# Nanobody substitutions against a bacterial DUF86 protein

The target was a bacterial DUF86 domain-containing protein, possibly a single domain of it, and the binder was a 113-residue nanobody (VHH).

Target sequence: MLDKERIQERLKTILRERSLLTDFVGISFEEFNNDKNIHEYYGTLHHLQIALQAVLDISQHITSQLLLGRYKKNREVFPLLAKKKIITKEISNKMEKAIGARNIFVHQYEDVDPKEIYNIIQNNLSDFDEFVSQIDKFLQRSS

Starting nanobody: QVQLQESGGGLVQPGGSLRLSCAASGTSSSLLGMGWYRQAPGKERELVASIVLANDINYAESVEGRFTISRDNVKNTLYLQMNSLKPEDTAMYYCRDEATKSWGQGTQVTVSS

Here is the predicted structure of the unmutated complex.
Amino acid sequence: MLDKERIQERLKTILRERSLLTDFVGISFEEFNNDKNIHEYYGTLHHLQIALQAVLDISQHITSQLLLGRYKKNREVFPLLAKKKIITKEISNKMEKAIGARNIFVHQYEDVDPKEIYNIIQNNLSDFDEFVSQIDKFLQRSS
Amino acid sequence: QVQLQESGGGLVQPGGSLRLSCAASGTSSSLLGMGWYRQAPGKERELVASIVLANDINYAESVEGRFTISRDNVKNTLYLQMNSLKPEDTAMYYCRDEATKSWGQGTQVTVSS
Repeated sequence: MLDKERIQERLKTILRERSLLTDFVGISFEEFNNDKNIHEYYGTLHHLQIALQAVLDISQHITSQLLLGRYKKNREVFPLLAKKKIITKEISNKMEKAIGARNIFVHQYEDVDPKEIYNIIQNNLSDFDEFVSQIDKFLQRSS
Repeated sequence: QVQLQESGGGLVQPGGSLRLSCAASGTSSSLLGMGWYRQAPGKERELVASIVLANDINYAESVEGRFTISRDNVKNTLYLQMNSLKPEDTAMYYCRDEATKSWGQGTQVTVSS
């Protein structure tokens, strides 16, 4: 049985964390990567990590409770959701890539390329919004 | 980048009603987290009502039972139905997309006899 209240809490977490990254939209890469802003930079990594973990937690919970299949790597959960039309293939592909990149954040964050983080912030925050929208719609039709 | 435009304000007598609209445009707006705020002269902007996801709705205590927030995802529009209006509801009303932190330009509501 899906724990819809727990999923909704995670959806709100994604929206909150991605909204905190909005403050960095529209700044130049030079300003983003300036040594005087190093603490803000690590803050952006942290917000991305929390948002991505919430995406993963939701996806794993749905896959487990609905018996959608087995997987070995965390990112493999998204194609299972897409096969069942819970999320689109497009969002599945985007989240697979994002979760793959997350492993670098966790293990070797000193080696993370700031340009990649900058690009995610400038161009991909709406992917979180779309994932949240698709899961929210799924929950509504599953009541 | 989302752009927001409020409408529906005006002059109304105490006890009257108004319905505010907030039209959202932009590719990323899905109205997942939205709020109505108001600012009376000389006061700070305050949250009046919020809607997050399908059904997480909150109201300021001063408007609960009188105001209703709603959303039409087909029209990409947020609404605030304001009933039983009081002079203290007089303010500039703004909508906000909480994800992008975007504000509308505001619409004036004046409650006066």

The site lay on the target's helices. One stretch supplied Q8, L11, K12, L15, R16, R18, S19, T22 and D23, and another supplied D129, E130, V132, S133 and D136, so charged and polar residues accompanied a few hydrophobic ones. Numbering runs sequentially along each chain and follows no antibody scheme.

All structures and binding effects described here were computed, and none was measured in a laboratory. Each mutant was made from, and compared with, the best design up to that point, called the working design.

## V to L at position 52

The first mutant changed V to L at position 52 in CDR2, where valine had rested against the target's K12. The predicted result was a large setback.

The mutant could not be placed reliably on the target, leaving no contacts to interpret. Leucine is longer and branches farther from the backbone than valine, so its shape may have fitted poorly.

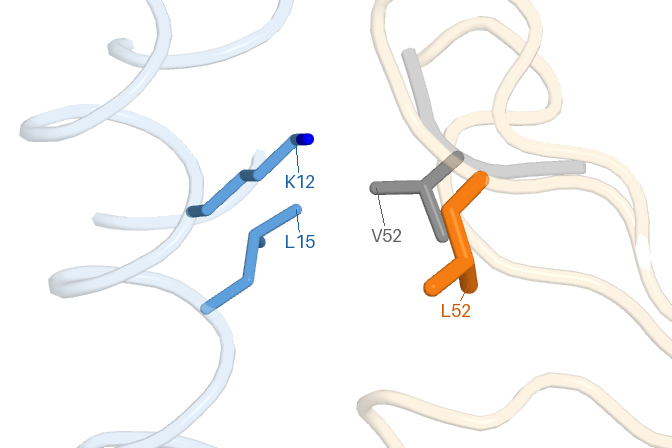
V to L at position 52 near the target's K12 and L15, with the old side chain in gray, the new one in orange and target residues in blue. Only one of the repeated predictions is pictured each time, with dashes for its possible hydrogen bonds; only those that persist from model to model count as bonds in the text.

## S to N at position 30 and L to Y at position 53

The binder's S30, in CDR1, had only grazed the target's D129, while its L53, in CDR2, had lain against the target's L11 and D136. Changing S to N and L to Y sharply decreased predicted affinity.

No dependable binding pose emerged. A bulky tyrosine may have crowded the surface around the target's L11, but the effect of the asparagine could not be separated out.

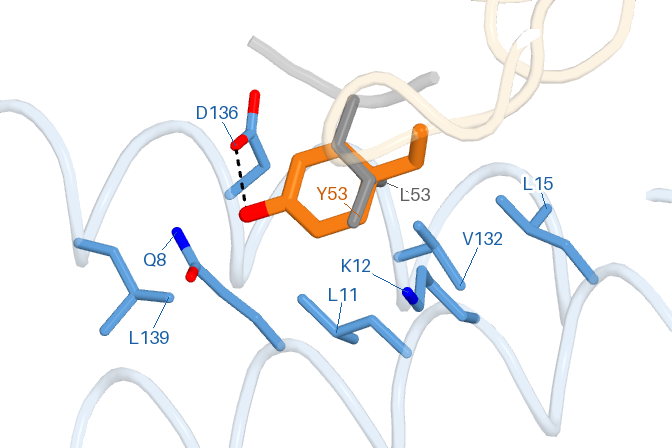
L to Y at position 53, with target residues including L11, L15, V132 and D136.

## L to F at position 32

This mutant changed L to F at position 32 in CDR1. The leucine had bridged both stretches of the site, touching the target's L15, D129, V132 and S133. The computed verdict was a probable large loss in affinity.

The model could not settle on a complex. Phenylalanine is also hydrophobic, but its broad, rigid ring was perhaps too much for a space that suited an aliphatic side chain.

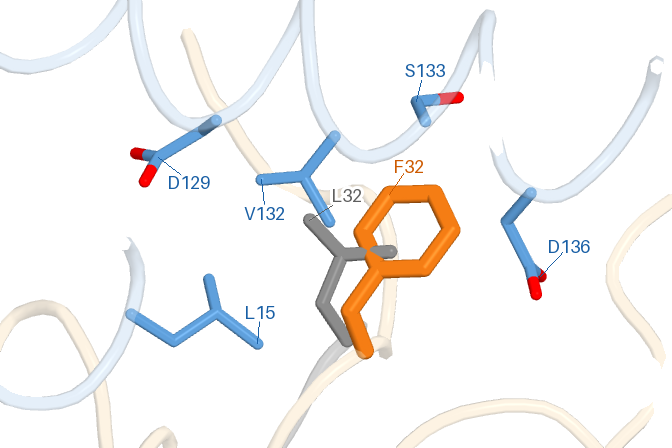
L to F at position 32, with the target's L15, D129, V132, S133 and D136.

## S to G at position 30 and V to L at position 52

Here S to G at position 30 was combined with V to L at position 52. The serine had brushed the target's D129, and the valine had contacted its K12. According to the structural model, the pair greatly decreased binding.

The pose was again uncertain. The leucine had already produced this result alone, so the mutant said little about the glycine except that it offered no rescue.

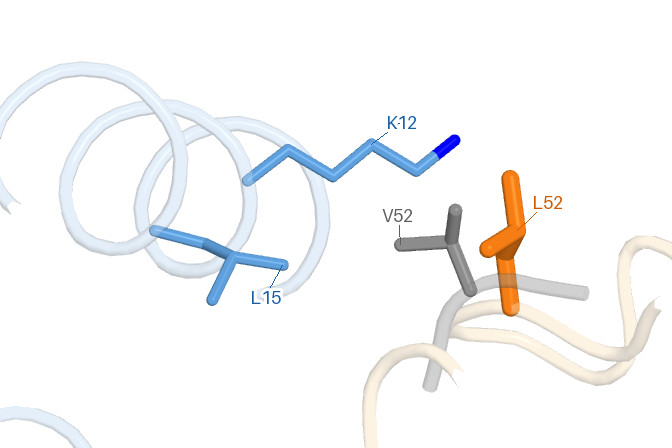
V to L at position 52, with the target's K12 and L15.

## L to E at position 32 and A to G at position 54

The binder's L32 had sat among the target's L15, D129, V132 and S133, and its A54, in CDR2, had touched the target's Q140 at the edge of the site. With L to E and A to G in place, the binder was predicted to bind far worse.

The nanobody adopted a different pose, in which its E32 had no lasting contact and the backbone of its G54 hydrogen-bonded to the target's N74. A carboxylate would be expected to sit badly between hydrophobic residues and beside the target's acidic D129, although the glycine may also have contributed.

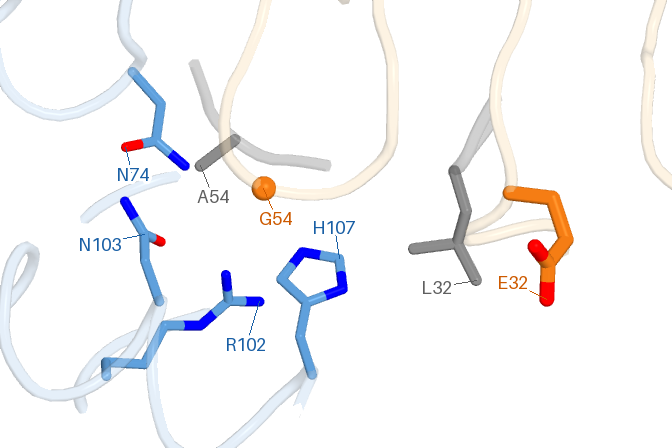
L to E at position 32 and A to G at position 54, with the old binder laid onto the new pose near the target's N74, R102, N103 and H107.

## A to F at position 54

This mutant changed A to F at position 54, where alanine had met the target's Q140. In the prediction, it was a setback.

The ring lay against both D136 and Q140 of the target. Added contact evidently was not enough, perhaps because these polar residues made poor partners for a large hydrophobic group.

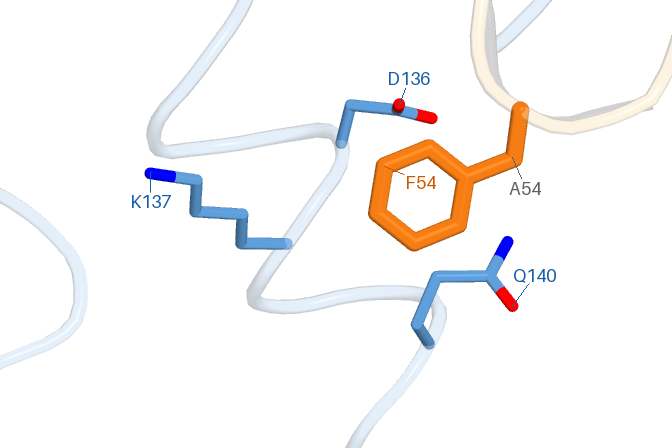
A to F at position 54, with the target's D136, K137 and Q140.

## L to E at position 53 and T to R at position 100

The binder's L53 had contacted the target's L11 and D136, and its T100, in CDR3, had lightly touched the target's R18 and T22. Together, L to E and T to R decreased computed affinity by a wide margin.

No trustworthy pose was found. Each substitution could have brought like charges together, glutamate near the target's D136 and arginine near its R18, and either or both could have been responsible.

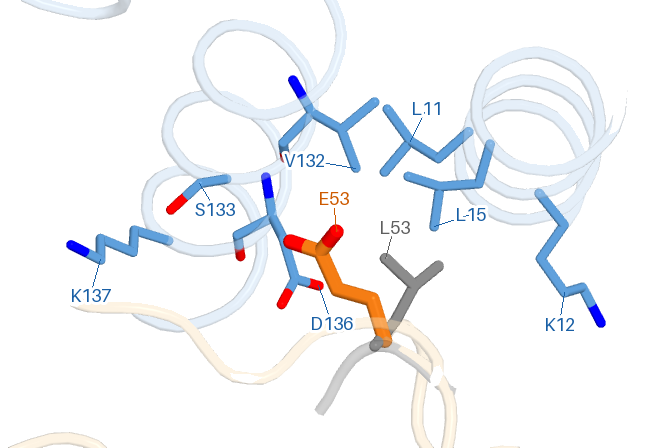
L to E at position 53, with the mutant laid onto the earlier design's pose near the target's L11, K12, L15 and D136.

## A to G at position 99

This mutant changed A to G at position 99 in CDR3. The alanine had leaned on the target's R18, and its backbone had hydrogen-bonded to the target's R18 and T22. The model pointed to a probable loss in affinity.

Glycine kept only the bond to T22. Elsewhere, the binder's L53 gained contact with the target's L15, and its D56 settled against K12, already its salt-bridge partner. Those gains apparently did not make up for removing the methyl group and loosening the loop.

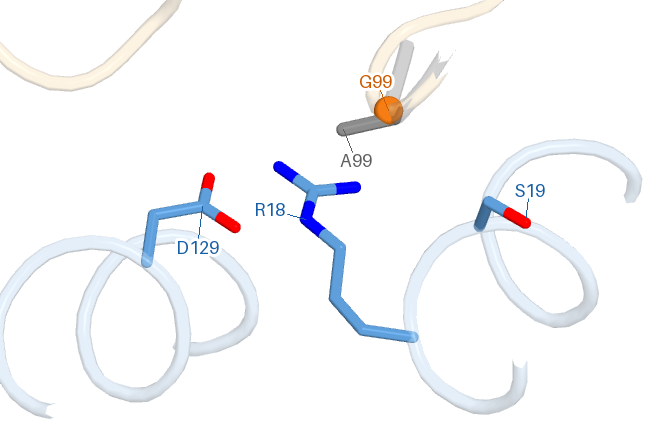
A to G at position 99, with the target's R18, S19 and D129.

## A to V at position 99

The same alanine, with its packing against the target's R18 and backbone bonds to R18 and T22, was changed from A to V. According to the structural model, this increased binding, and the mutant became the working design.

Valine touched the target's L15 as well as R18 and kept the backbone bond to T22, though not the one to R18. The binder's V52 eased away from the target's K12, while its L53 and D56 gained the same contacts as in the glycine mutant. Those shared gains were therefore an unlikely explanation, and the snug fit of a compact, branched side chain was a better one.

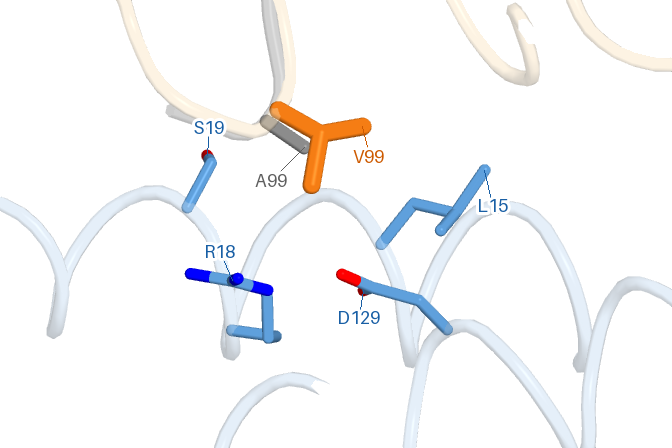
A to V at position 99, with the target's L15, R18, S19 and D129.

## N to D at position 55

This mutant changed N to D at position 55 in CDR2, where asparagine had just reached the target's Q8. The modelled binder bound about as well as before, and the working design stayed unchanged.

Aspartate made the same faint contact, suggesting that this peripheral position cared little about the added charge. A backbone hydrogen bond in the working design, from the binder's A54 to the target's D136, disappeared at no evident cost.

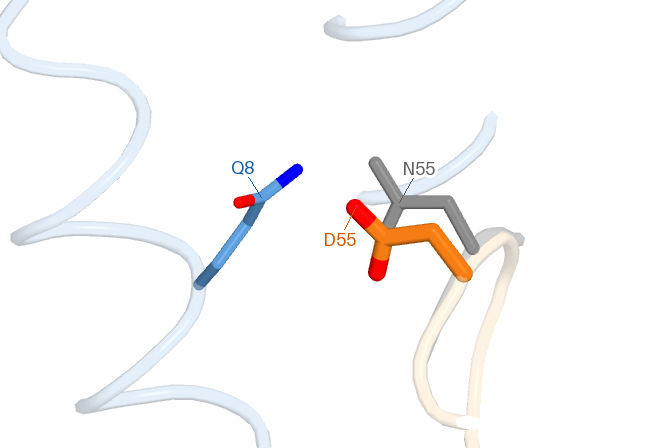
N to D at position 55, with the target's Q8.

## S to T at position 28

The binder's S28, in CDR1, had no persistent contact with the target. Changing S to T was predicted to be neutral and was not carried forward.

Threonine also stayed clear of the target, so its extra methyl group presumably had nothing to meet. The bond from the binder's A54 to the target's D136 was again lost.

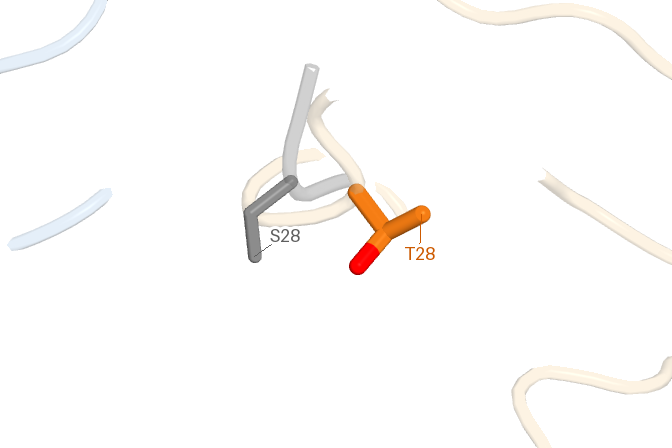
S to T at position 28, with no target residue close enough to be drawn.

## L to I at position 53 and D to N at position 56

In the working design, the binder's L53 had touched the target's L11, L15 and D136, and its D56 had lain against the target's K12 in a salt bridge. The combination of L to I and D to N decreased predicted affinity.

Isoleucine kept leucine's partners and added the target's K12 and V132, but asparagine only skimmed K12. The binder's A54 traded the target's D136 and Q140 for Q8, and its V99 lost the target's L15. Neutralizing the salt bridge was a likely cause, though neither substitution was tested alone.

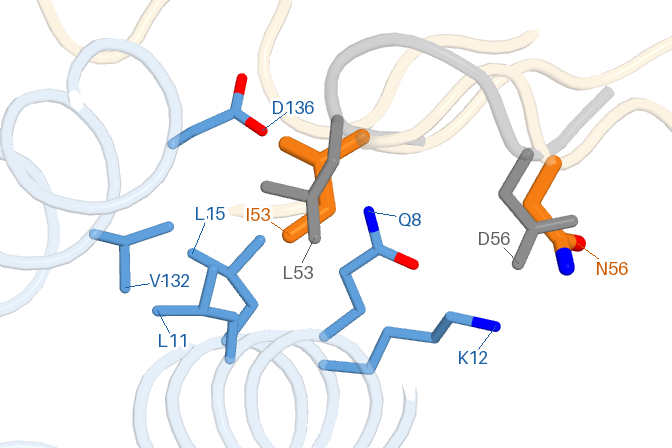
L to I at position 53 and D to N at position 56, with target residues including L11, K12, L15, V132 and D136.

## V to Y at position 99

This mutant changed V to Y at position 99. Valine had nestled against the target's L15 and R18, with a backbone bond to its T22. The computed outcome was a probable loss in affinity.

Tyrosine touched the target's L15 and S19 and made backbone bonds to both R18 and T22, but no longer packed against R18. With glycine also disfavored, the position seemed to want a modest side chain more than an extra hydrogen bond.

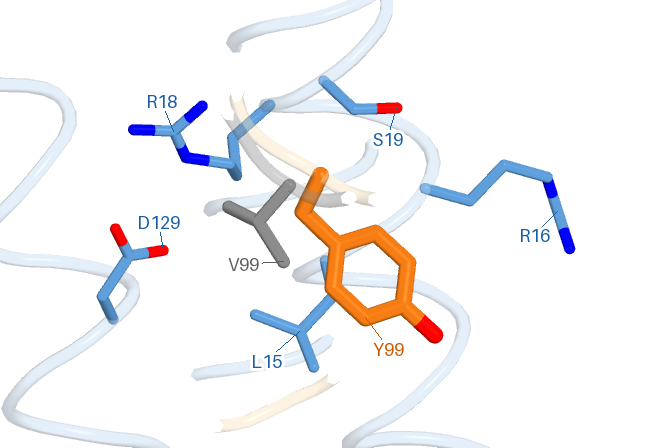
V to Y at position 99, with the target's L15, R16, R18, S19 and D129.

## L to V at position 32 and V to I at position 52

The binder's L32 had contacted the target's L15, D129, V132 and S133, while its V52 now only brushed the target's K12 and L15. According to the model, L to V together with V to I left binding about the same, and neither was kept.

The binder's V32 retained all of leucine's partners except the target's D129, which the binder's S30 picked up. Its I52 grazed the target's L15. Position 32 thus seemed to accept a smaller aliphatic residue, and isoleucine may have been tolerated at 52 because, unlike leucine, it shares valine's beta branch.

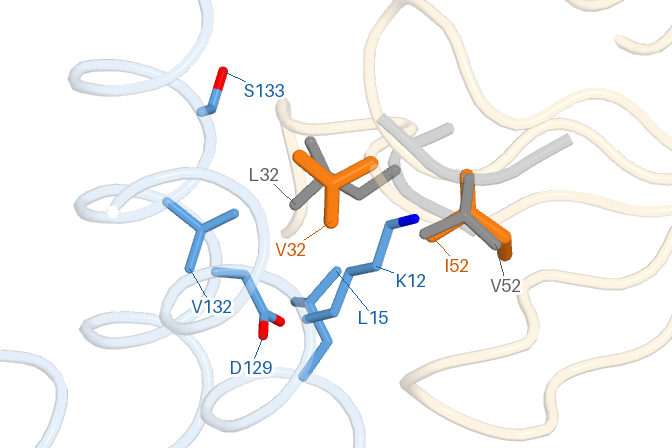
L to V at position 32 and V to I at position 52, with the target's K12, L15, D129, V132 and S133.

## S to A at position 29 and S to G at position 30

In CDR1, the binder's S29 had made no stable contact, and its S30 had by now only a marginal one with the target's S133. With S to A and S to G in place, the binder was predicted to bind better, and this became the working design.

The binder's A29 lay against the target's D129 and E130, and its backbone hydrogen-bonded to E130 and S133. The binder's S28 also bonded to E130, while its G30 had no regular partner. In exchange, CDR2 lost its contacts with the target's D136 and Q140. Glycine's flexibility may have let the small alanine approach the helix, but the credit belonged to the pair.

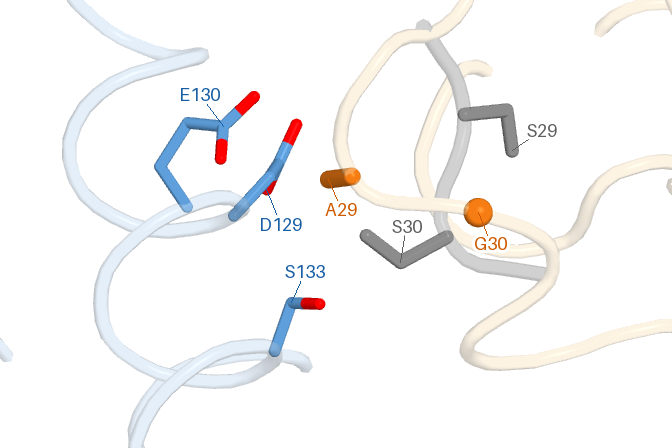
S to A at position 29 and S to G at position 30, with the old binder laid onto the new pose near the target's D129, E130 and S133.

## A to V at position 29 and V to L at position 99

The binder's A29 had touched the target's D129 and E130, with backbone bonds to E130 and S133. Its V99 had touched the target's L15 and R18, with a backbone bond to T22. Changing A to V and V to L was a predicted setback.

The binder's V29 contacted the target's D129, E130 and S133 but lost its backbone bonds. Its L99 kept valine's contacts and added a backbone bond to the target's R18. Extra bulk at 29 may have held the loop off the helix, although a cost from the leucine could not be excluded.

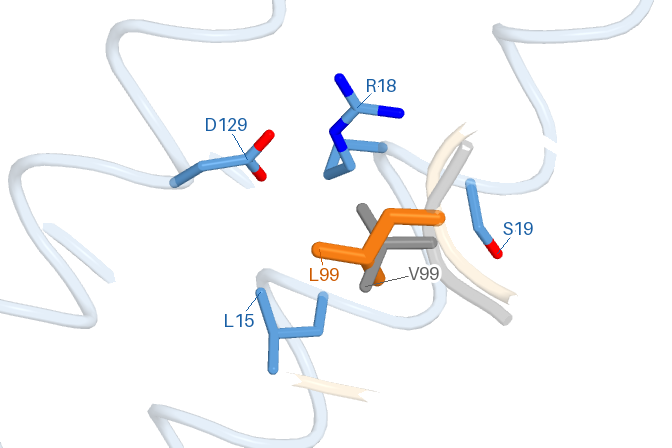
V to L at position 99, with the target's L15, R18, S19 and D129.

## A to M at position 29

This mutant changed only A to M at position 29, where alanine had sat against the target's D129 and E130 and bonded through its backbone to E130 and S133. The substitution decreased modelled affinity.

Methionine kept the packing and the bond to S133, but the target's E130 lost its hydrogen bonds to both position 29 and the binder's S28. This supported the inference that a larger side chain here disturbed the loop's close approach.

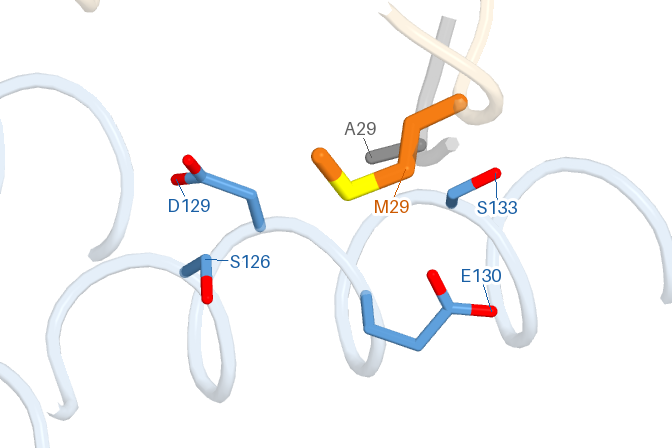
A to M at position 29, with the target's S126, D129, E130 and S133.

## G to W at position 33

This mutant changed G to W at position 33 in CDR1, where glycine had made no consistent contact with the target. The model indicated a probable gain in affinity, and the substitution was kept.

Tryptophan lay against the target's L15. Its indole ring probably filled space that glycine had left empty, covering more hydrophobic surface beside the binder's L32.

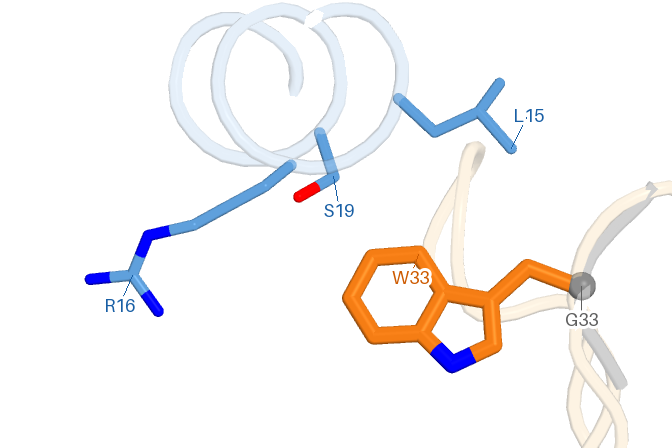
G to W at position 33, with the target's L15, R16 and S19.

## The final design

The best design overall carried S to A at position 29, S to G at position 30, G to W at position 33 and A to V at position 99. It was predicted to bind far better than the starting nanobody, and its interface was modelled with confidence.

Final sequence: QVQLQESGGGLVQPGGSLRLSCAASGTSAGLLWMGWYRQAPGKERELVASIVLANDINYAESVEGRFTISRDNVKNTLYLQMNSLKPEDTAMYYCRDEVTKSWGQGTQVTVSS

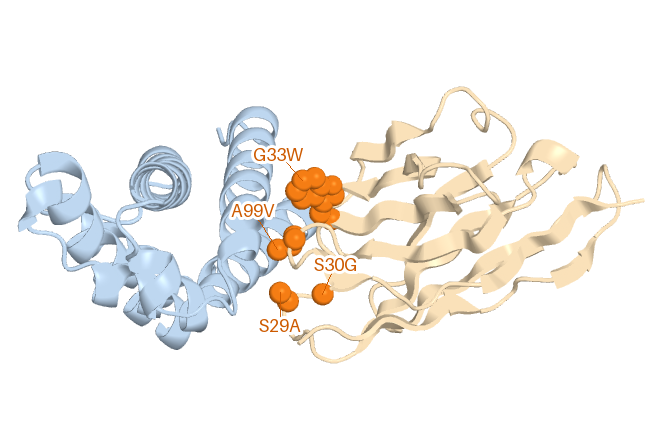
The whole final complex, with the target in pale blue, the binder in pale orange and the side chains that differ from the start as orange spheres.

## What this target wants from a binder

The predictions favored a hydrophobic core centered on the target's L15, covered by the binder's L32, W33 and L53, with L32 also reaching the target's V132 and L53 its L11. Position 32 suited an aliphatic residue, whereas 33 had room for a large aromatic one. Binder position 52, beside the target's K12, suited a beta-branched side chain. At 99 the predictions preferred valine, which in the final model rested on the target's R18 and bonded through its backbone to T22.

Around that core, they favored a small alanine at binder position 29, paired with glycine at 30, in a loop that hydrogen-bonded to the target's E130 and S133. The final model also kept salt bridges from the binder's D56 to the target's K12 and from its K101 to the target's D23, although the value of neither was tested in isolation.

The predictions argued against leucine at binder position 52, phenylalanine at 32 or 54, methionine at 29, and glycine or tyrosine at 99. On weaker evidence from paired substitutions, they also discouraged acidic residues at 32 or 53, tyrosine at 53 and removal of the charge at 56.